The starting design was a nanobody of 113 residues, modelled against a group of helices and loops on a sigma-70 family RNA polymerase sigma factor. All structures and binding effects described here came from computation rather than measurement.

Target sequence: MYVIDNEQYTILKETAAKFIPAEDLDDLVHEVFLQLYESPEKLKKLIKNNNLKWYFIRTCKNNYYSKTSKYHYKYRRLHKEITFTNDLMRYNFVLKTEKIYFIKDSELINKLLEELYWYDRELFKLYVLGDNDGKSYTYSSLSKKTKISRMNIYITIKKVKKHIKNRLKEIRNGL

Starting design: QVQLQESGGGLVQAGGSLRLSCAASGNTDSINVMGWYRQAPGKEREFVAAIFILGLAFYADSVKGRFTISRDNAKNTVYLQMNSLKPEDTAVYYCASGPDRYWGQGTQVTVSS

Numbering runs sequentially along each chain and follows no antibody scheme. Every residue mentioned from 117 upward belongs to the target, and all lower numbers belong to the binder.

The target's Trp118 lay against Val33 of CDR1, Ala96 of CDR3 and the framework residues Tyr37 and Trp103. Tyr37 also hydrogen-bonded to Arg121 and Glu122. CDR2 covered the target's Leu126 and the stretch from Lys145 to Ile148, while the CDR3 backbone formed hydrogen bonds with Tyr117.

## Variant 1: positions 59 and 100

Mutating Tyr59 to Ile and Asp100 to Gly gave a variant predicted to bind worse than the starting design, which remained the working design. Tyr59 in CDR2 and Asp100 in CDR3 had made backbone hydrogen bonds to the target's Asn132 and Tyr117, respectively. The variant could not be placed reliably. Backbone bonds depend on loop shape, which either mutation might have disturbed.

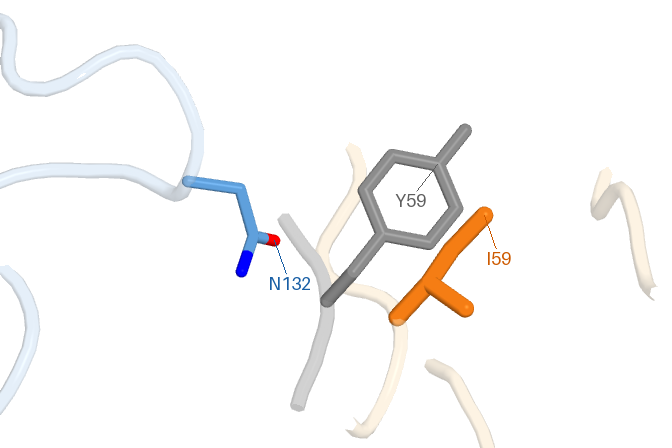
Tyr59 to Ile beside target Asn132, with the old side chain in gray, the new one in orange and the target in blue. Throughout, dashed lines are the polar contacts of just the one model drawn; the text counts only contacts that most of the models share.

## Variant 2: position 97

With Ser97 mutated to Asp, the predicted affinity fell, and the mutation was dropped. This CDR3 serine had only grazed the target's Tyr117 and Trp118. No dependable pose emerged for the variant, but a carboxylate may have been costly to strip of water beside these aromatic rings.

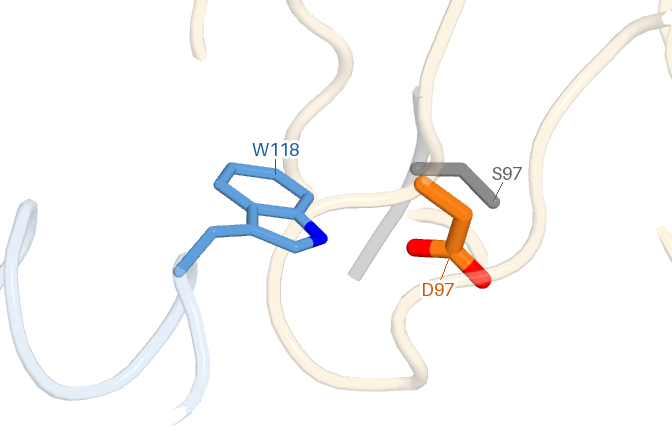
Ser97 to Asp near target Trp118, with the variant laid onto the working design's pose.

## Variant 3: positions 52 and 59

A variant carrying Phe52 to Leu and Tyr59 to Ser was expected to come out behind the working design, and was set aside. Phe52 in CDR2 had spanned the target's Leu126, Thr146 and Ile148, while the Tyr59 backbone bonded to Asn132. The new binding mode was uncertain. Leucine may have covered the largely nonpolar patch less fully, although the loss of Tyr59, shared with the first variant, could also have been responsible.

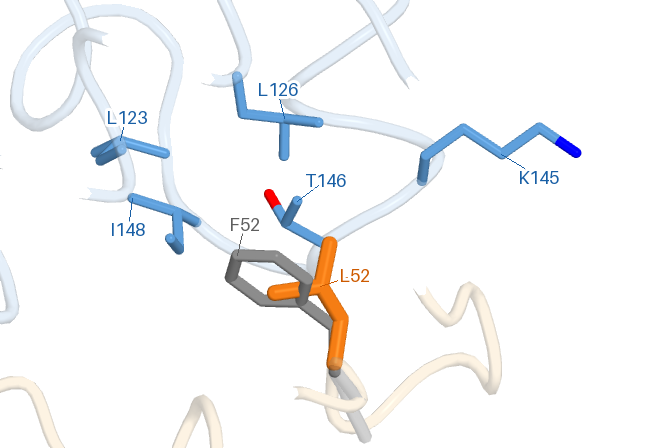
Phe52 to Leu, overlaid on the working design's pose, among target Leu123, Leu126, Thr146 and Ile148.

## Variant 4: positions 33 and 58

Mutating Val33 to Ile and Phe58 to Leu produced better predicted binding, and this variant became the working design. Ile33 rested on the target's Trp118 and Tyr119, as valine had. In CDR2, Leu58 kept the contact with Leu126 and added Asp131.

Nearby, Phe52 reached the target's Leu123 and Leu54 reached Thr146, while Leu56 left Tyr137 and Pro99 lost its backbone bond to Tyr117. A smaller residue at 58 may have let CDR2 settle more closely, but the two mutations could not be credited separately.

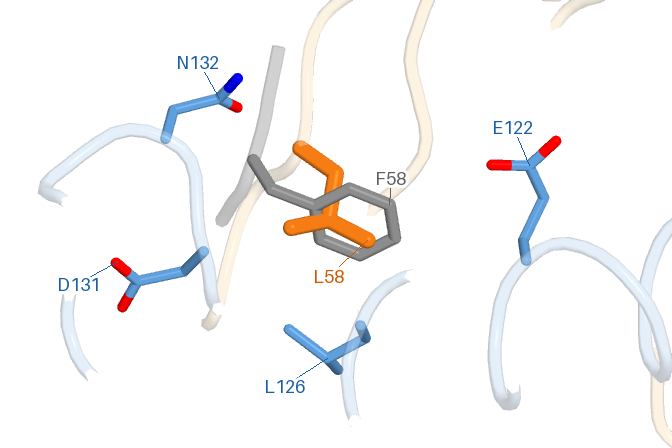
Phe58 to Leu with target Glu122, Leu126, Asp131 and Asn132.

## Variant 5: positions 33 and 58

With Ile33 mutated to Ala and Leu58 to Val, the computed affinity rose, and both mutations were carried forward. Alanine still met the target's Trp118 and Tyr119, and Val58 kept Leu126 while exchanging Asp131 for Glu122. The binder's Asn32 now lay against Tyr119 and hydrogen-bonded to it, and Phe47 reached Trp118.

Hydrogen bonds from Asn32 to Thr146, Tyr37 to Glu122 and Tyr59 to Asn132 were lost. The smaller side chains plausibly allowed a closer fit around the target's rings that outweighed these losses.

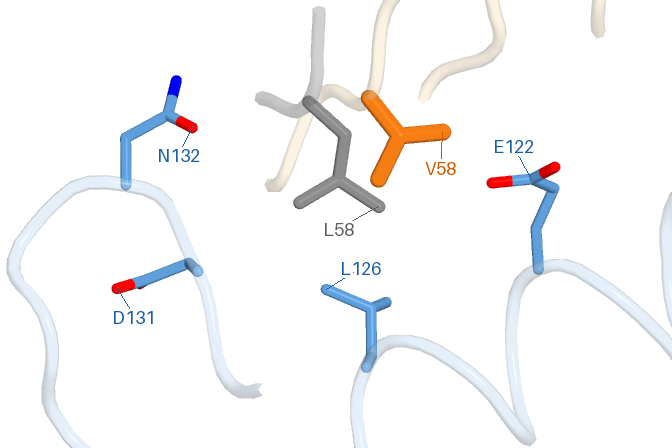
Leu58 to Val with target Glu122, Leu126, Asp131 and Asn132.

## Variant 6: positions 33 and 101

The combination of Ala33 to Trp and Arg101 to Ile was expected to fall far behind the working design, and was rejected. Trp33 still contacted the target's Trp118 and Tyr119, but its neighbor Asn32 lost Tyr119 and Ile148, bonding instead to the Thr146 backbone. In CDR3, Ile101 scarcely reached Tyr117, against which arginine had rested. The bulky indole may have displaced CDR1, and the shorter side chain at 101 may have added to the cost.

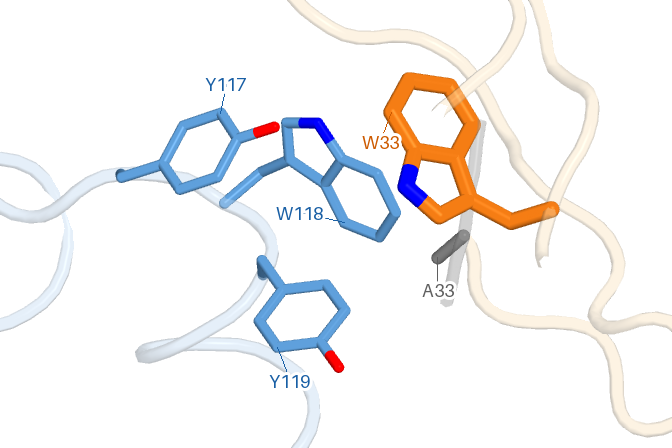
Ala33 to Trp beside target Tyr117, Trp118 and Tyr119.

## Variant 7: positions 34 and 58

The variant with Met34 to Ile and Val58 to Gly was predicted to bind less well, so neither mutation was kept. Position 34 in CDR1 only brushed the target's Trp118 with either side chain. Gly58 gave up valine's contact with Leu126 and hardly met Glu122. Although Phe52 gained a contact with Glu122, the missing side chain at 58 was a plausible cause.

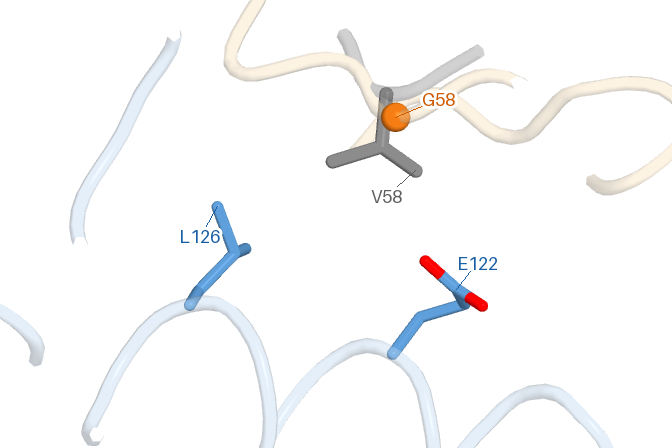
Val58 to Gly opposite target Glu122 and Leu126.

## Variant 8: position 98

With Gly98 mutated to Asn, the modelled affinity dropped, and glycine was retained. This CDR3 position had made only glancing contact with the target's Tyr117, Trp118 and Tyr119. Asparagine lay against all of them and hydrogen-bonded to Tyr117. However, Ala96 lost Trp118, Pro99 lost Tyr119 and Asn32 lost Ile148. The added side chain apparently made its own contacts at the expense of the surrounding fit.

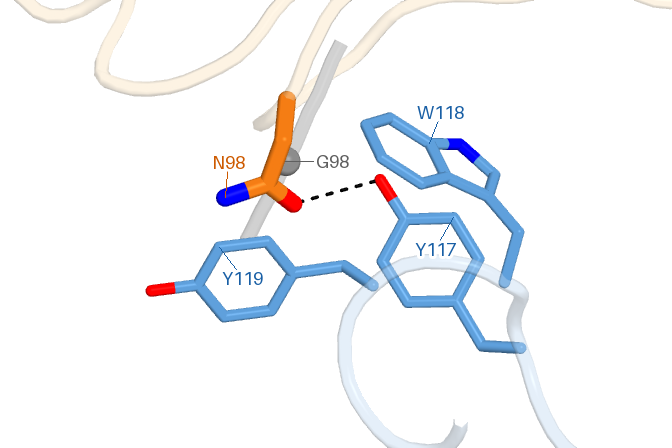
Gly98 to Asn beside target Tyr117, Trp118 and Tyr119.

## Variant 9: positions 58 and 99

Val58 to Tyr together with Pro99 to Glu was expected to trail the working design by a wide margin, and the pair was discarded. Val58 had rested on the target's Glu122 and Leu126, and Pro99 of CDR3 on Tyr119. The variant had no trustworthy pose to explain the result. Tyrosine might have crowded the target helix, or glutamate might have been a poor substitute for a rigid, nonpolar ring.

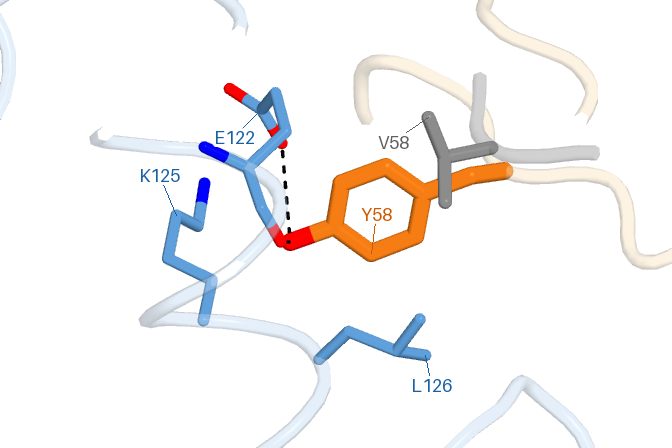
Val58 to Tyr with target Glu122, Lys125 and Leu126.

## Variant 10: position 53

Mutating Ile53 to His left predicted binding about the same, and the working design was unchanged. Both side chains at this CDR2 position lay against the target's Lys147. A long, flexible lysine can probably accommodate partners of quite different shape.

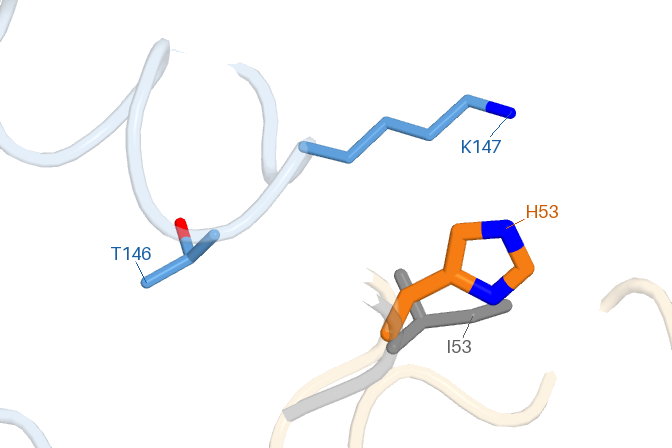
Ile53 to His beside target Thr146 and Lys147.

## Variant 11: positions 58 and 96

With Val58 mutated to Asn and Ala96 to Leu, the predicted affinity stayed roughly where it was, and neither mutation was adopted. Asn58 kept the contact with the target's Leu126 and replaced packing against Glu122 with hydrogen bonds to its side chain and backbone. Leu96 met Trp118 as alanine had. Pro99 regained its backbone bond to Tyr117, while Trp103 lost contact with that residue. The new hydrogen bonds may have merely repaid the cost of taking polar groups out of water.

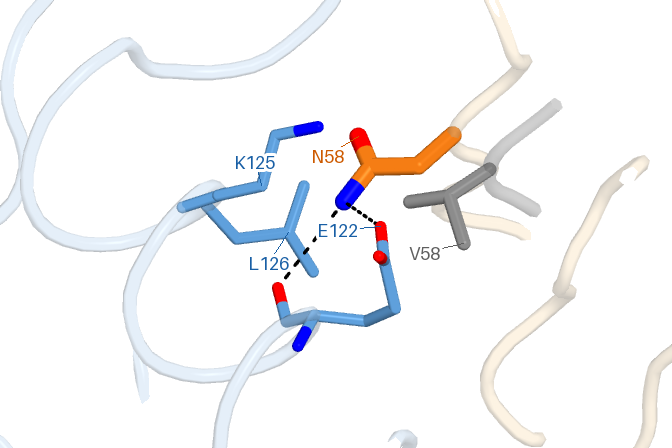
Val58 to Asn with target Glu122, Lys125 and Leu126.

## Variant 12: positions 56 and 99

A variant with Leu56 to Tyr and Pro99 to Trp was expected to come out about level with the working design, which was retained. In CDR2, Tyr56 kept the target's Leu126, left Lys145 and hydrogen-bonded to Glu122. Trp99 kept proline's contact with Tyr119 and extended to Asn152 and Ile155. The binder shifted, so that its Asp29 engaged Ile148 and Ser149 while Asn32 lost Tyr119 and Ile148. One set of contacts seemed to have been traded for another of similar worth.

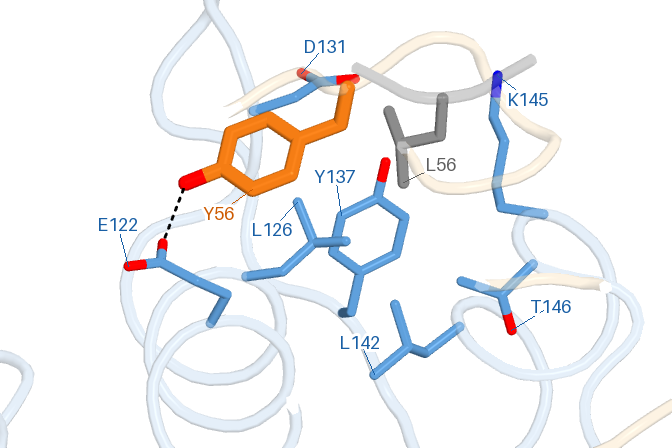
Leu56 to Tyr among target residues including Glu122, Leu126, Tyr137 and Lys145.

## Variant 13: positions 35 and 58

Mutating Gly35 to Arg and Val58 to Ser made predicted binding far worse, and both mutations were dropped. Gly35 in CDR1 had sat just within reach of the target's Trp118, and Val58 against Glu122 and Leu126. The variant could not be positioned with confidence. There was perhaps no room for a long, charged arginine beside Trp118, and serine would have offered Leu126 little nonpolar surface.

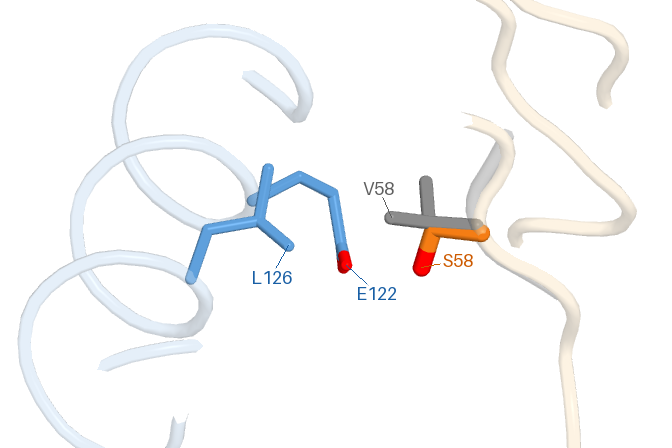
Val58 to Ser near target Glu122 and Leu126, with the variant superimposed on the working design's pose.

## Variant 14: position 54

With Leu54 mutated to Gly, the predicted affinity rose, and the variant became the working design. The CDR2 leucine had lain across the target's Lys145, Thr146 and Lys147. Glycine instead formed a backbone-to-backbone hydrogen bond with Thr146. Because glycine can adopt backbone angles unfavorable to other residues, it may have let the loop turn into bonding position. Here the gain could be assigned to a single mutation.

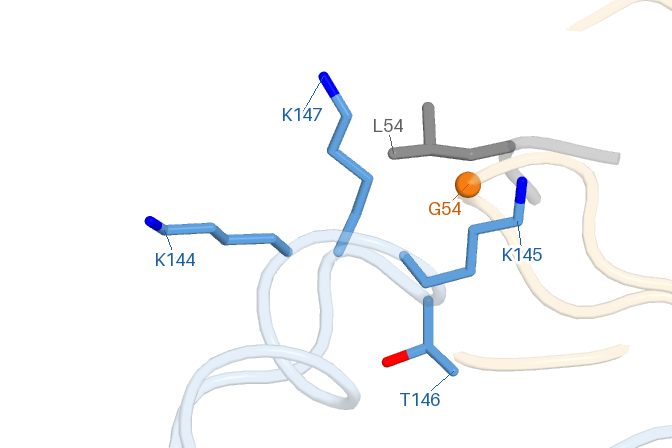
Leu54 to Gly beside target Lys144, Lys145, Thr146 and Lys147.

## Variant 15: positions 30 and 33

Ser30 to Gly combined with Ala33 to Ile was expected to rank behind the working design, and was not kept. Position 30 in CDR1 had no lasting target contact in either form, and Ile33 met Trp118 and Tyr119 as alanine had. Contacts appeared with the target's Asn132 and Tyr117, but Phe47 lost Trp118, Phe52 lost Tyr119 and Val58 lost Glu122. Extra bulk at 33 may have held the binder off the helix, although an effect of Gly30 on the loop could not be excluded.

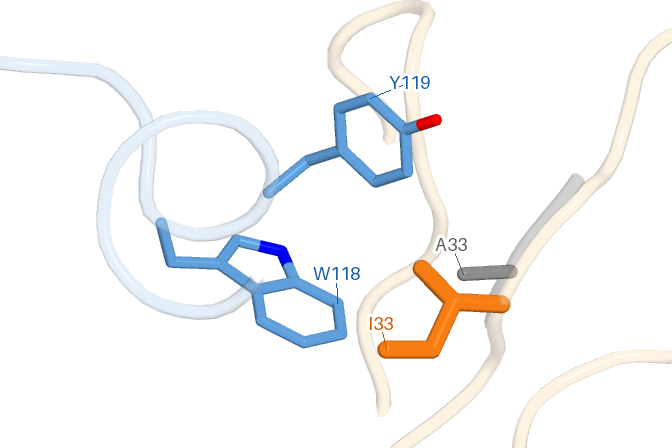
Ala33 to Ile against target Trp118 and Tyr119.

## The final design and what the target favored

The best design was variant 14, which differed from the start by Val33 to Ala, Leu54 to Gly and Phe58 to Val. It was predicted to bind far better than the starting design, and its interface was modelled with moderate confidence.

Final design: QVQLQESGGGLVQAGGSLRLSCAASGNTDSINAMGWYRQAPGKEREFVAAIFIGGLAVYADSVKGRFTISRDNAKNTVYLQMNSLKPEDTAVYYCASGPDRYWGQGTQVTVSS

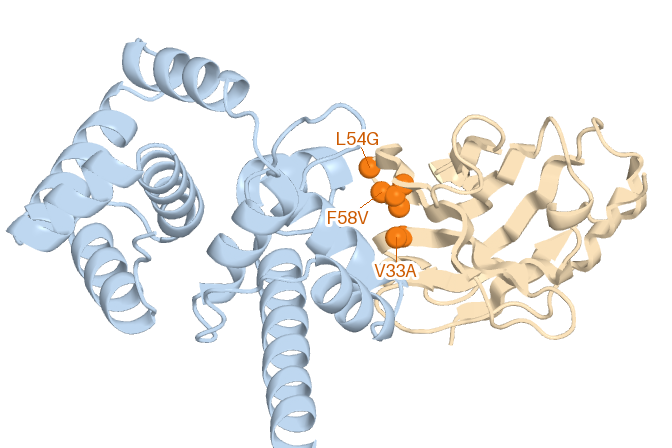
The whole final complex, with the target in pale blue, the binder in pale orange and the side chains that differ from the start as orange spheres.

The predictions favored a close fit around the target's Trp118 and Tyr119, provided by the aromatic Tyr37 and Phe47, the compact Ala33, Ala50, Ala96 and Pro99, and a hydrogen bond from Asn32. Arg101, Trp103 and the Ser97 backbone held the adjacent Tyr117. In CDR2, the favored arrangement had Phe52 bridging Tyr119, Leu123, Leu126, Thr146 and Ile148, glycine at 54 bonding to the target backbone, and a modest side chain such as valine at 58 covering Glu122 and Leu126. Position 53 tolerated histidine, and paired changes suggested some latitude at 56 and 96.

The predictions argued against aspartate at 97 and asparagine at 98. Less certainly, since these mutations came in pairs, they disfavored bulk at 33 or 35, glycine, serine or a large ring at 58, glutamate at 99, and the replacements tried for Phe52, Tyr59 and Arg101. Overall, they favored side chains just large enough to meet the target while leaving their neighbors room to do the same.